An arginine on a strand of the BON domain-containing protein from Thermomonosporaceae sets the character of this target site. Its side chain offers a positive charge, hydrogen-bond donors and a flat face for packing, and more arginines lie on the neighbouring strands and helix. The binder is an antibody Fv.

Target sequence: MTDVPGYLAAHIQERLAAVAHELGIRVDVHGDVVYLRGEVVTEERRRAVEDAARGAAEGHRIRNEVSVVSAREPEGEETLS

Starting design: VH: QVQLQQSGAELVRPGTSVKISCKASGYDFADYLMGWVKQRPGHGLEWIGDILPVDGITNYNEKFKGKATLTADTSSSTAYMQLSSLTSEDSAVYFCATEKKRRLYWGQGTTLTVSS VL: DIQMTQSSSSFSVSLGDRTTITCKASEDVSKDLAWFQQKPGNAPRLLISGASTLQTGVPSRFSGSGSGKDYTLSITSLQTEDVATYYCQQYYSNIFTFGGGTKLEIK

Here is the predicted structure of the unmutated complex.
């Protein structure tokens, strides 16, 4: 914890992990806005990240800059469907 | 106390470029998004894009990619929008705007007229 | 790109009347919706954000409601200073879009 924006960003990061189950999302705070940055595999998960962040935003607007990217199936071991 | 002062009206020829400025005062310019809006008669308001001055990261309406280029100079607290390859469709009033503490502050508008 | 449609381009309204302005999004915008007022020669003024959150200094006769794709701005007792054009705007996506505007006039 170094300053108010850094404390808020860390708090939101913690909530993203706990509520949205996303560990790779970067949170930045500038002015009255929380910026969410990174990648998820579906729009549903992108929205879940934003919703989780709203729960701890402390009056900040959310700017959701998280990208939706398709997961590629790795070569090698694969489970049966 | 927050003020956005835009550069003056421009009358320019098609095919040229123009750079509109928005000088900010009364707040920490670097930490707040600066947005740009186009207004033509009969076409309402169109969001062009925004920039976060501290890191220079921009976000554009796809319609304006290649037309508008947003920059910011934190040392002068001034945001810029360059419009290129001007046509009559670019004739409009252009506004800069920023949000602080849930209030939106607008520049006075810059009228651009593109005339042959 | 989410299109915002305001079905009425203008209304003629009597002073003191209640009026409503509607706005329809082409996609669910999850209440990330703002309403602006603009008078001739002036920049737009933010009235409402979050579909229903009234901005500081905006008279309480203004209110907003809606969810999903359908949103409404209400004015419960129209005053002379409310004659203006009203725009909705979605900010659900980072590509913001505005409705075409609805002009209120006095009969």
């Amino acid at each position: 914890m170094t300053d108010v924006p850094g404390y808020l960003a860390a708090h939101i990061q913690e909530r993203l992990a706990a509520v949205a189950h996303e560990l790779g999302i970067r949170v930045d705070v500038h002015g009255d806005v929380v910026y969410l940055r990174g990648e998820v595999v579906t729009e549903e998960r992108r929205r879940a990240v934003e919703d989780a962040a709203r729960g701890a935003a402390e009056g900040h607007r959310i700017r959701n800059e998280v990208s939706v990217v398709s997961a590629r199936e790795p070569e090698g071991e694969e489970t049966l469907s | 106390q927050v003020q956005l002062q835009q550069s003056g009206a421009e009358l320019v020829r098609p095919g040229t470029s123009v750079k509109i400025s928005c000088k900010a005062s009364g707040y920490d310019f670097a930490d707040y998004l600066m947005g740009w809006v186009k207004q033509r008669p009969g076409h309402g308001l169109e969001w062009i894009g925004d920039i976060l001055p501290v890191d220079g990261i921009t976000n554009y309406n796809e319609k304006f990619k290649g037309k508008a280029t947003l920059t910011a100079d934190t040392s002068s607290s001034t945001a810029y929008m360059q419009l290129s390859s001007l046509t009559s469709e670019d004739s409009a009033v252009y506004f800069c705007a920023t949000e602080k503490k849930r209030r939106l502050y607008w520049g006075q508008g810059t009228t651009l007229t593109v005339s042959s | 790109d989410i299109q915002m449609t305001q079905s009425s381009s203008s209304f003629s309204v009597s002073l003191g009347d209640r009026t409503t302005i509607t706005c329809k999004a082409s996609e669910d915008v999850s209440k990330d919706l703002a309403w602006f007022q603009q008078k001739p020669g002036n920049a737009p003024r933010l009235l409402i954000s979050g579909a229903s959150t009234l901005q500081t200094g905006v008279p309480s006769r203004f209110s907003g409601s809606g969810s999903g794709k359908d949103y409404t701005l209400s004015i419960t007792s129209l005053q002379t200073e409310d004659v203006a054009t009203y725009y909705c705007q979605q900010y659900y996506s980072n590509i913001f879009t505005f409705g075409g505007g609805t002009k209120l006039e006095i009969k």

Every structure and outcome here is a computational prediction, not an experimental measurement. Numbering runs sequentially along each chain, without an antibody scheme.

That arginine is target Arg61, initially salt-bridged to heavy-chain Glu99. Heavy-chain Asp50 and Asp55 pair with target Arg63 and Arg37 respectively, while heavy-chain Leu52 rests against target His30 and Tyr35.

## Step 1: CDR-H3 and CDR-L3

The mutant is heavy-chain Glu99Asp + light-chain Tyr91Gly; predicted target binding is greatly enhanced over the starting design.

The shorter acid keeps the salt bridge to target Arg61. Light-chain Tyr91 only grazes that arginine, whereas the glycine backbone hydrogen-bonds to target Arg54 and Arg61. The pose shifts, bringing heavy-chain Leu33 against target Val33. Removing the ring may let the arginines reach the loop backbone, though neither swap is tested alone. Both carry forward into the current lead.

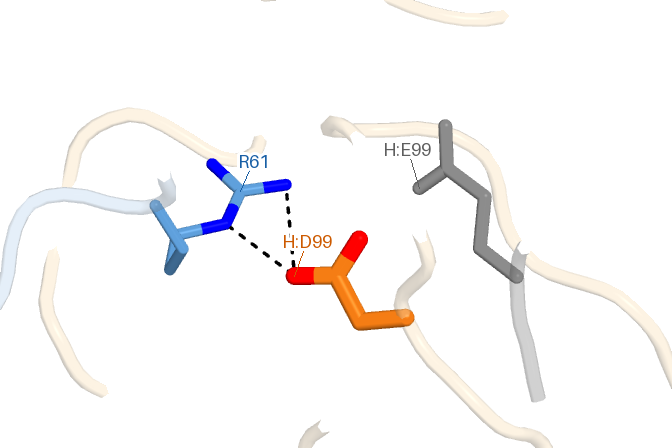
Heavy-chain Glu99Asp beside target Arg61, with the old binder overlaid on the new pose, the old side chain gray, the new one orange and the target blue. Only one of the repeated predictions is pictured each time, with dashes for its possible hydrogen bonds; some don't hold up in repeat predictions, and the text doesn't count them.

## Step 2: Acids to amides

According to the prediction, the heavy-chain Asp50Gln + light-chain Asp28Gln variant binds far worse than the current lead.

Heavy-chain Asp50 in CDR-H2 forms a salt bridge with target Arg63, and light-chain Asp28 in CDR-L1 with target Arg47. The heavy-chain glutamine hardly reaches its partner, and the light-chain one has no lasting contact. Polarity without charge appears insufficient at one or both positions.

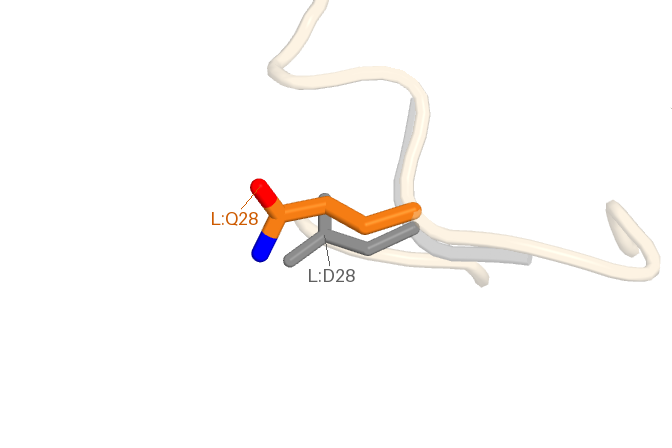
Light-chain Asp28Gln, with the old binder overlaid on the new pose.

## Step 3: CDR-H1 and CDR-H3

Heavy-chain Tyr32Asn + Asp99Trp is under evaluation, and the result is a far looser predicted binder than the lead.

In the lead, heavy-chain Tyr32 lies against target Asp32 and heavy-chain Asp99 pairs with target Arg61. The variant cannot be placed reliably, so its contacts are unknown. Tryptophan removes the charge and may also crowd the arginine.

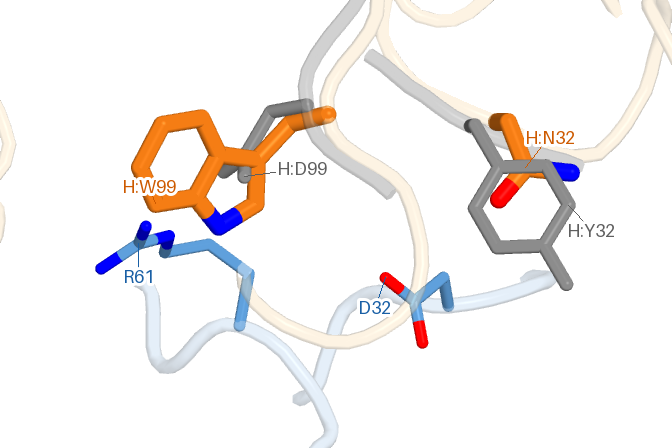
Heavy-chain Tyr32Asn + Asp99Trp, overlaid on the earlier pose, with target Asp32 and Arg61.

## Step 4: Within CDR-H2

Heavy-chain Asp55Gly + Ile57Leu seems to leave predicted affinity about the same.

Glycine gives up the aspartate's hydrogen bonds to target His30 and Tyr35. Leucine packs against both rings, where isoleucine only brushes target Tyr35 and Arg37. Added packing may offset the lost polar contacts. The lead stays unchanged.

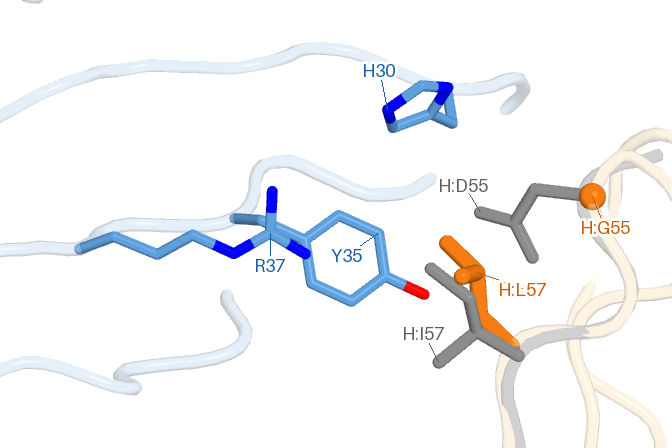
Heavy-chain Asp55Gly + Ile57Leu with target His30, Tyr35 and Arg37.

## Step 5: The CDR-L3 aromatics

The mutant is light-chain Tyr92Asp + Phe96Tyr; computed binding is sharply diminished.

Light-chain Tyr92 lies across Arg47, Glu50 and Arg54 of the target helix and hydrogen-bonds to target Asp51. Aspartate trades this for a salt bridge to target Arg54. At light-chain 96, tyrosine keeps the packing against target Arg61 and adds a hydrogen bond. The new polar contacts apparently cannot replace a ring's broad coverage of the helix.

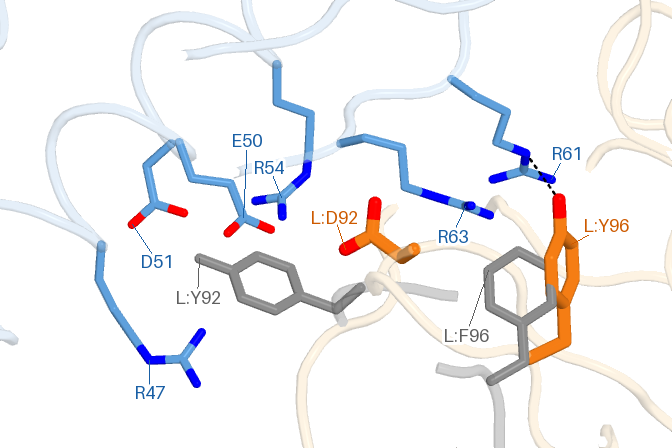
Light-chain Tyr92Asp + Phe96Tyr with target Arg47, Glu50, Asp51, Arg54, Arg61 and Arg63.

## Step 6: Within CDR-H3

According to the prediction, heavy-chain Asp99Glu + Arg102Trp binds worse than the lead.

Glutamate retains the salt bridge to target Arg61. Heavy-chain Arg102 sits near the like charges of target Arg54 and Arg61; tryptophan removes that repulsion, packs along target Gly59 to Arg61, and hydrogen-bonds to the backbone of target Gly59 instead of His60. CDR-H1 contacts also rearrange. These changes look reasonable and do not readily explain the loss.

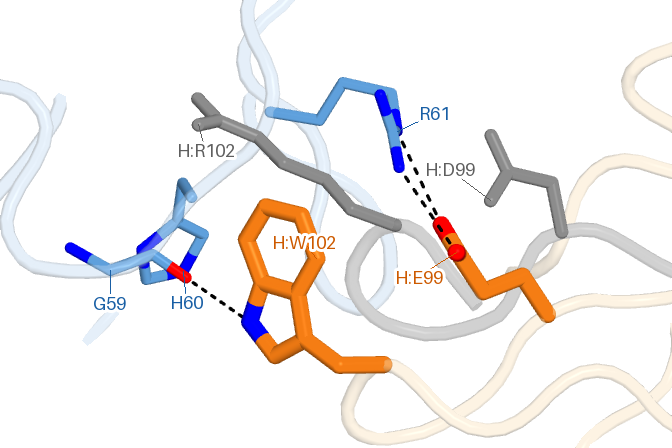
Heavy-chain Asp99Glu + Arg102Trp with target Gly59, His60 and Arg61, the old binder overlaid on the new pose.

## Step 7: Acids to serines

Next under evaluation is heavy-chain Asp99Ser + light-chain Asp32Ser, modelled as a much looser binder than the lead.

Both aspartates pair with target Arg61, and the light-chain one also with target Arg54. No dependable pose emerges for the variant. Short, neutral serines probably leave these arginines without enough countercharge.

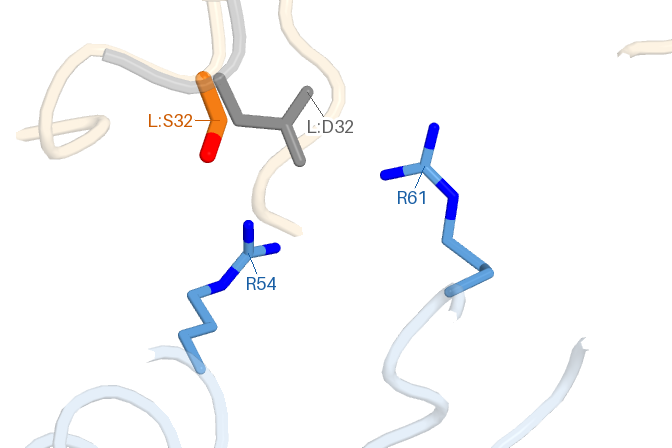
Light-chain Asp32Ser, overlaid on the earlier pose, with target Arg54 and Arg61.

## Step 8: Heavy-chain charges

Heavy-chain Asp28Asn + Arg103Leu seems to enhance predicted affinity.

Neither position, in CDR-H1 and CDR-H3 respectively, touches the target consistently before or after. Elsewhere, heavy-chain Lys101 loses its bonds to target Asp32, and heavy-chain Asp99 comes near that like charge. The contacts do not account for the gain, though an indirect effect on loop shape is possible. Both swaps join the current lead.

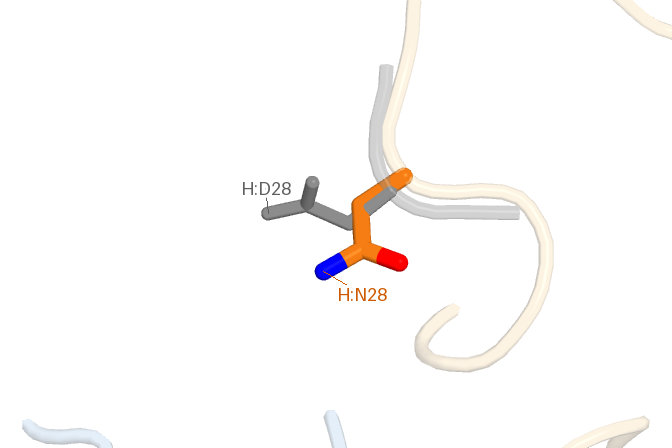
Heavy-chain Asp28Asn, with no target residue near enough to draw.

## Step 9: Facing the helix

The mutant is light-chain Asp28Ser + Tyr92Met; predicted binding is diminished relative to the new lead.

Serine loses the aspartate's hold on target Arg47. Methionine still lies against target Glu50 and Arg54, but lacks the tyrosine's hydrogen bonds and its reach to target Arg47. A flexible nonpolar chain seems only a partial substitute for the ring.

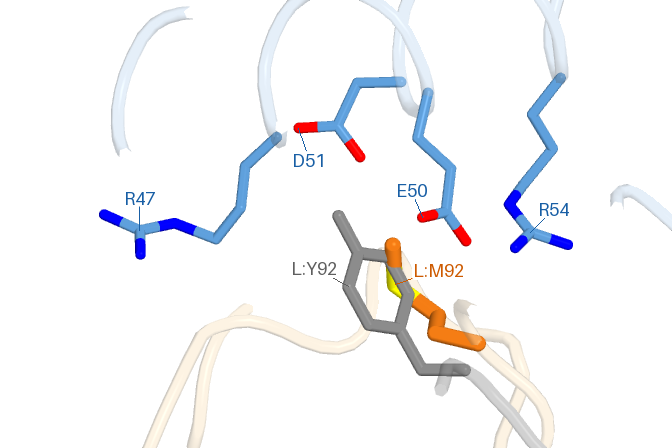
Light-chain Tyr92Met with target Arg47, Glu50, Asp51 and Arg54.

## Step 10: Smaller side chains

According to the prediction, heavy-chain Ile57Val + light-chain Tyr92Ala binds far worse than the lead.

The lead's isoleucine touches target Tyr35, while its tyrosine covers the helix. The variant's placement is uncertain. Losing a whole phenol ring is a likelier cause than trimming one carbon, but the swaps are not separated.

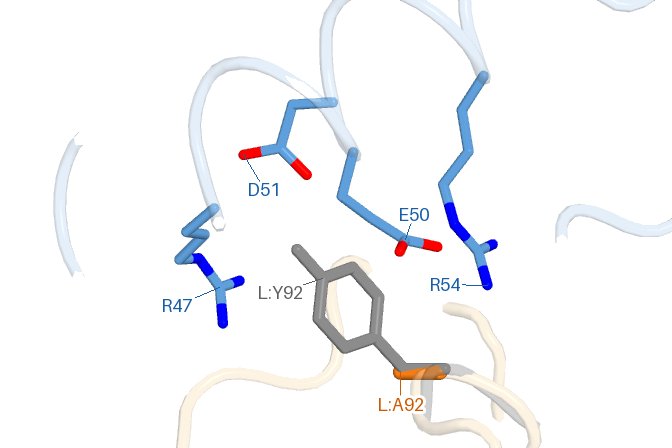
Light-chain Tyr92Ala, overlaid on the earlier pose, with target Arg47, Glu50, Asp51 and Arg54.

## Step 11: CDR-L1 and CDR-L3

Light-chain Asp28Gly + Tyr92Lys is evaluated, and the result is expected to bind far more loosely than the lead.

The acid that pairs with target Arg47 and the ring on the helix both go, and no trustworthy pose results. Lysine could in principle pair with target Glu50 or Asp51, but target Arg47 and Arg54 may repel it.

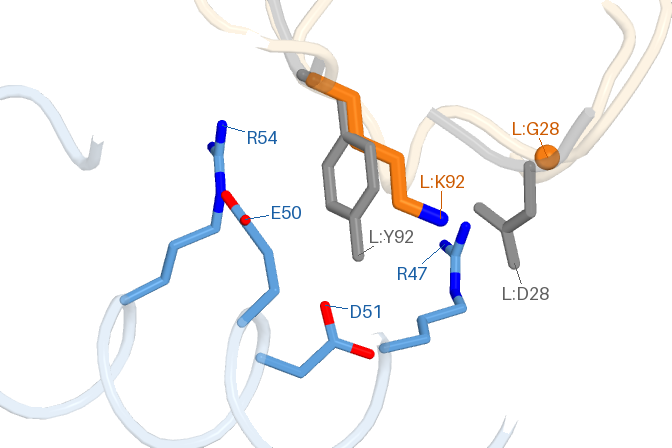
Light-chain Asp28Gly + Tyr92Lys, overlaid on the earlier pose, with target Arg47, Glu50, Asp51 and Arg54.

## Step 12: CDR-H1 and CDR-H2

Heavy-chain Asp31Asn + Asp50Arg seems to diminish computed affinity greatly.

Heavy-chain Asp31 touches target Gly31 and bonds backbone to backbone with target Asp32, which asparagine could also do. Arginine at heavy-chain 50, however, puts a positive charge where target Arg63 had an acidic partner. Repulsion is a plausible cause, although there is no reliable structure to inspect.

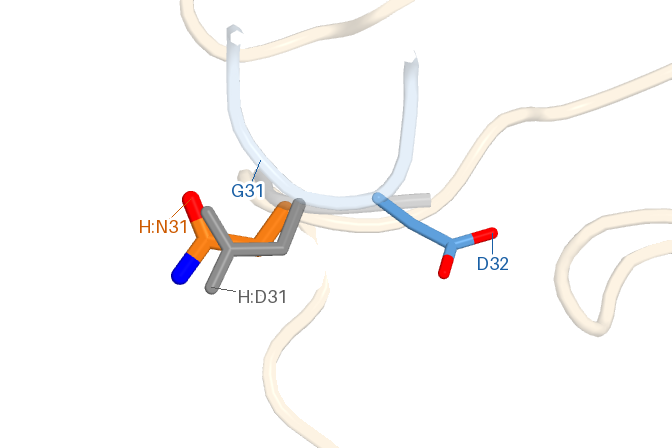
Heavy-chain Asp31Asn, overlaid on the earlier pose, with target Gly31 and Asp32.

## Step 13: Position 32 in each antibody chain

The mutant is heavy-chain Tyr32Leu + light-chain Asp32Pro; modelled binding is strongly diminished.

Leucine preserves the contact with target Asp32. Proline loses the salt bridges to target Arg54 and Arg61, and nearby light-chain Asp28 loses its bridge to target Arg47. Lost charge and a constrained CDR-L1 backbone may both contribute.

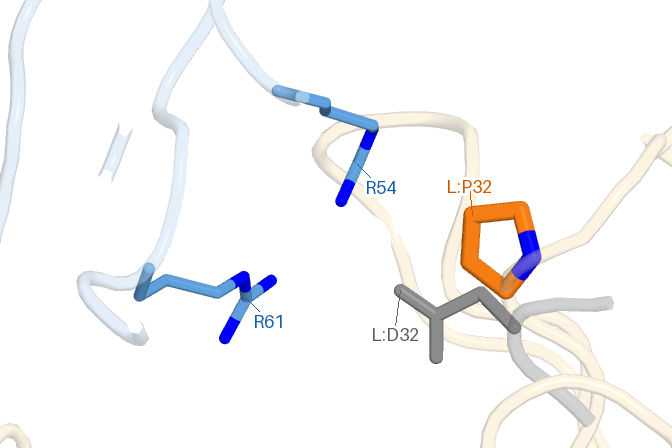
Light-chain Asp32Pro with target Arg54 and Arg61.

## Step 14: CDR-H2 and CDR-L3

According to the prediction, heavy-chain Asp55Thr + light-chain Phe96Trp binds worse than the lead.

Threonine stays against target His30 but drops the hydrogen bonds to it and to target Tyr35. Tryptophan, like phenylalanine, rests on target Arg61. Unlike in step 4, no new packing accompanies the lost bonds, which may explain the difference; the larger ring could also carry a cost.

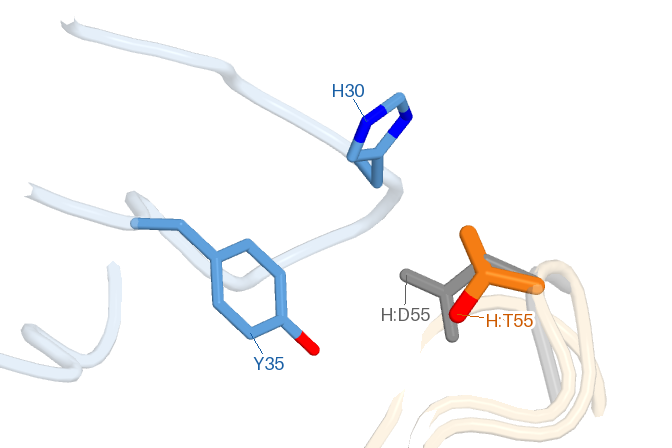
Heavy-chain Asp55Thr with target His30 and Tyr35.

## Step 15: Beside target Arg61

Under evaluation is heavy-chain Leu33Gly + Arg102Lys, a far looser predicted binder than the lead.

Glycine loses the leucine's packing against target Val33 and Arg61. Lysine still touches target Arg61 but lacks the arginine's salt bridge to target Asp32 and hydrogen bond to the target Gly59 backbone. The pose shifts, perhaps because these contacts help seat the heavy chain.

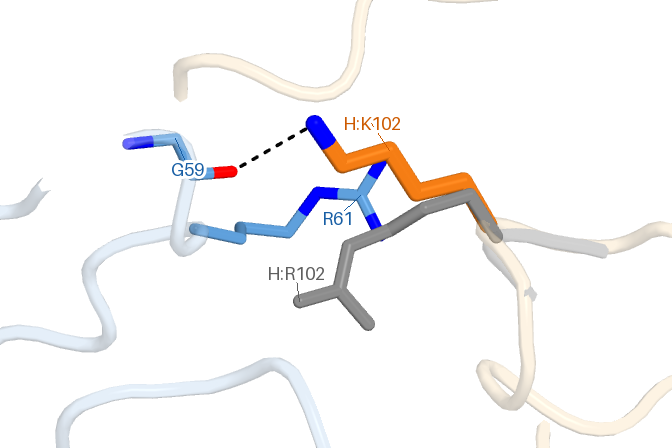
Heavy-chain Arg102Lys with target Gly59 and Arg61, the old binder overlaid on the new pose.

## What the predictions favor

The best design is the lead from step 8, carrying heavy-chain Asp28Asn + Glu99Asp + Arg103Leu and light-chain Tyr91Gly. It is predicted to bind far better than the start.

Final design: VH: QVQLQQSGAELVRPGTSVKISCKASGYNFADYLMGWVKQRPGHGLEWIGDILPVDGITNYNEKFKGKATLTADTSSSTAYMQLSSLTSEDSAVYFCATDKKRLLYWGQGTTLTVSS VL: DIQMTQSSSSFSVSLGDRTTITCKASEDVSKDLAWFQQKPGNAPRLLISGASTLQTGVPSRFSGSGSGKDYTLSITSLQTEDVATYYCQQGYSNIFTFGGGTKLEIK

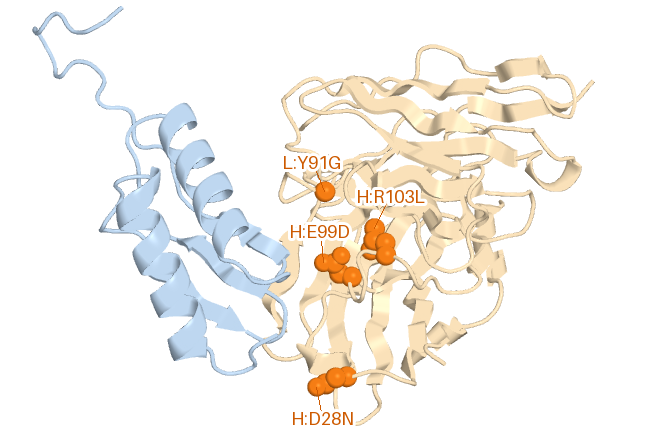
The final complex, with the target pale blue, the binder pale orange and side chains that differ from the start as orange spheres.

The predictions favor acids facing the target's arginines: light-chain Asp28 for Arg47, light-chain Asp32 for Arg54 and Arg61, heavy-chain Asp99 for Arg61, and heavy-chain Asp50 for Arg63. In CDR-L3 they favor light-chain Gly91, whose backbone accepts hydrogen bonds, beside Tyr92, whose ring covers the target helix.

Nonpolar heavy-chain Leu33 and Leu52 and light-chain Phe96 cover the target strands, and heavy-chain Arg102 reaches the target loops. Near target His30 and Tyr35, either hydrogen bonds from heavy-chain Asp55 or packing from heavy-chain Leu57 appears acceptable.

Because swaps come in pairs, these preferences remain inferences. The predictions argue against neutralizing or reversing the arginine-facing acids, replacing light-chain Tyr92, or stripping away packing around target Arg61.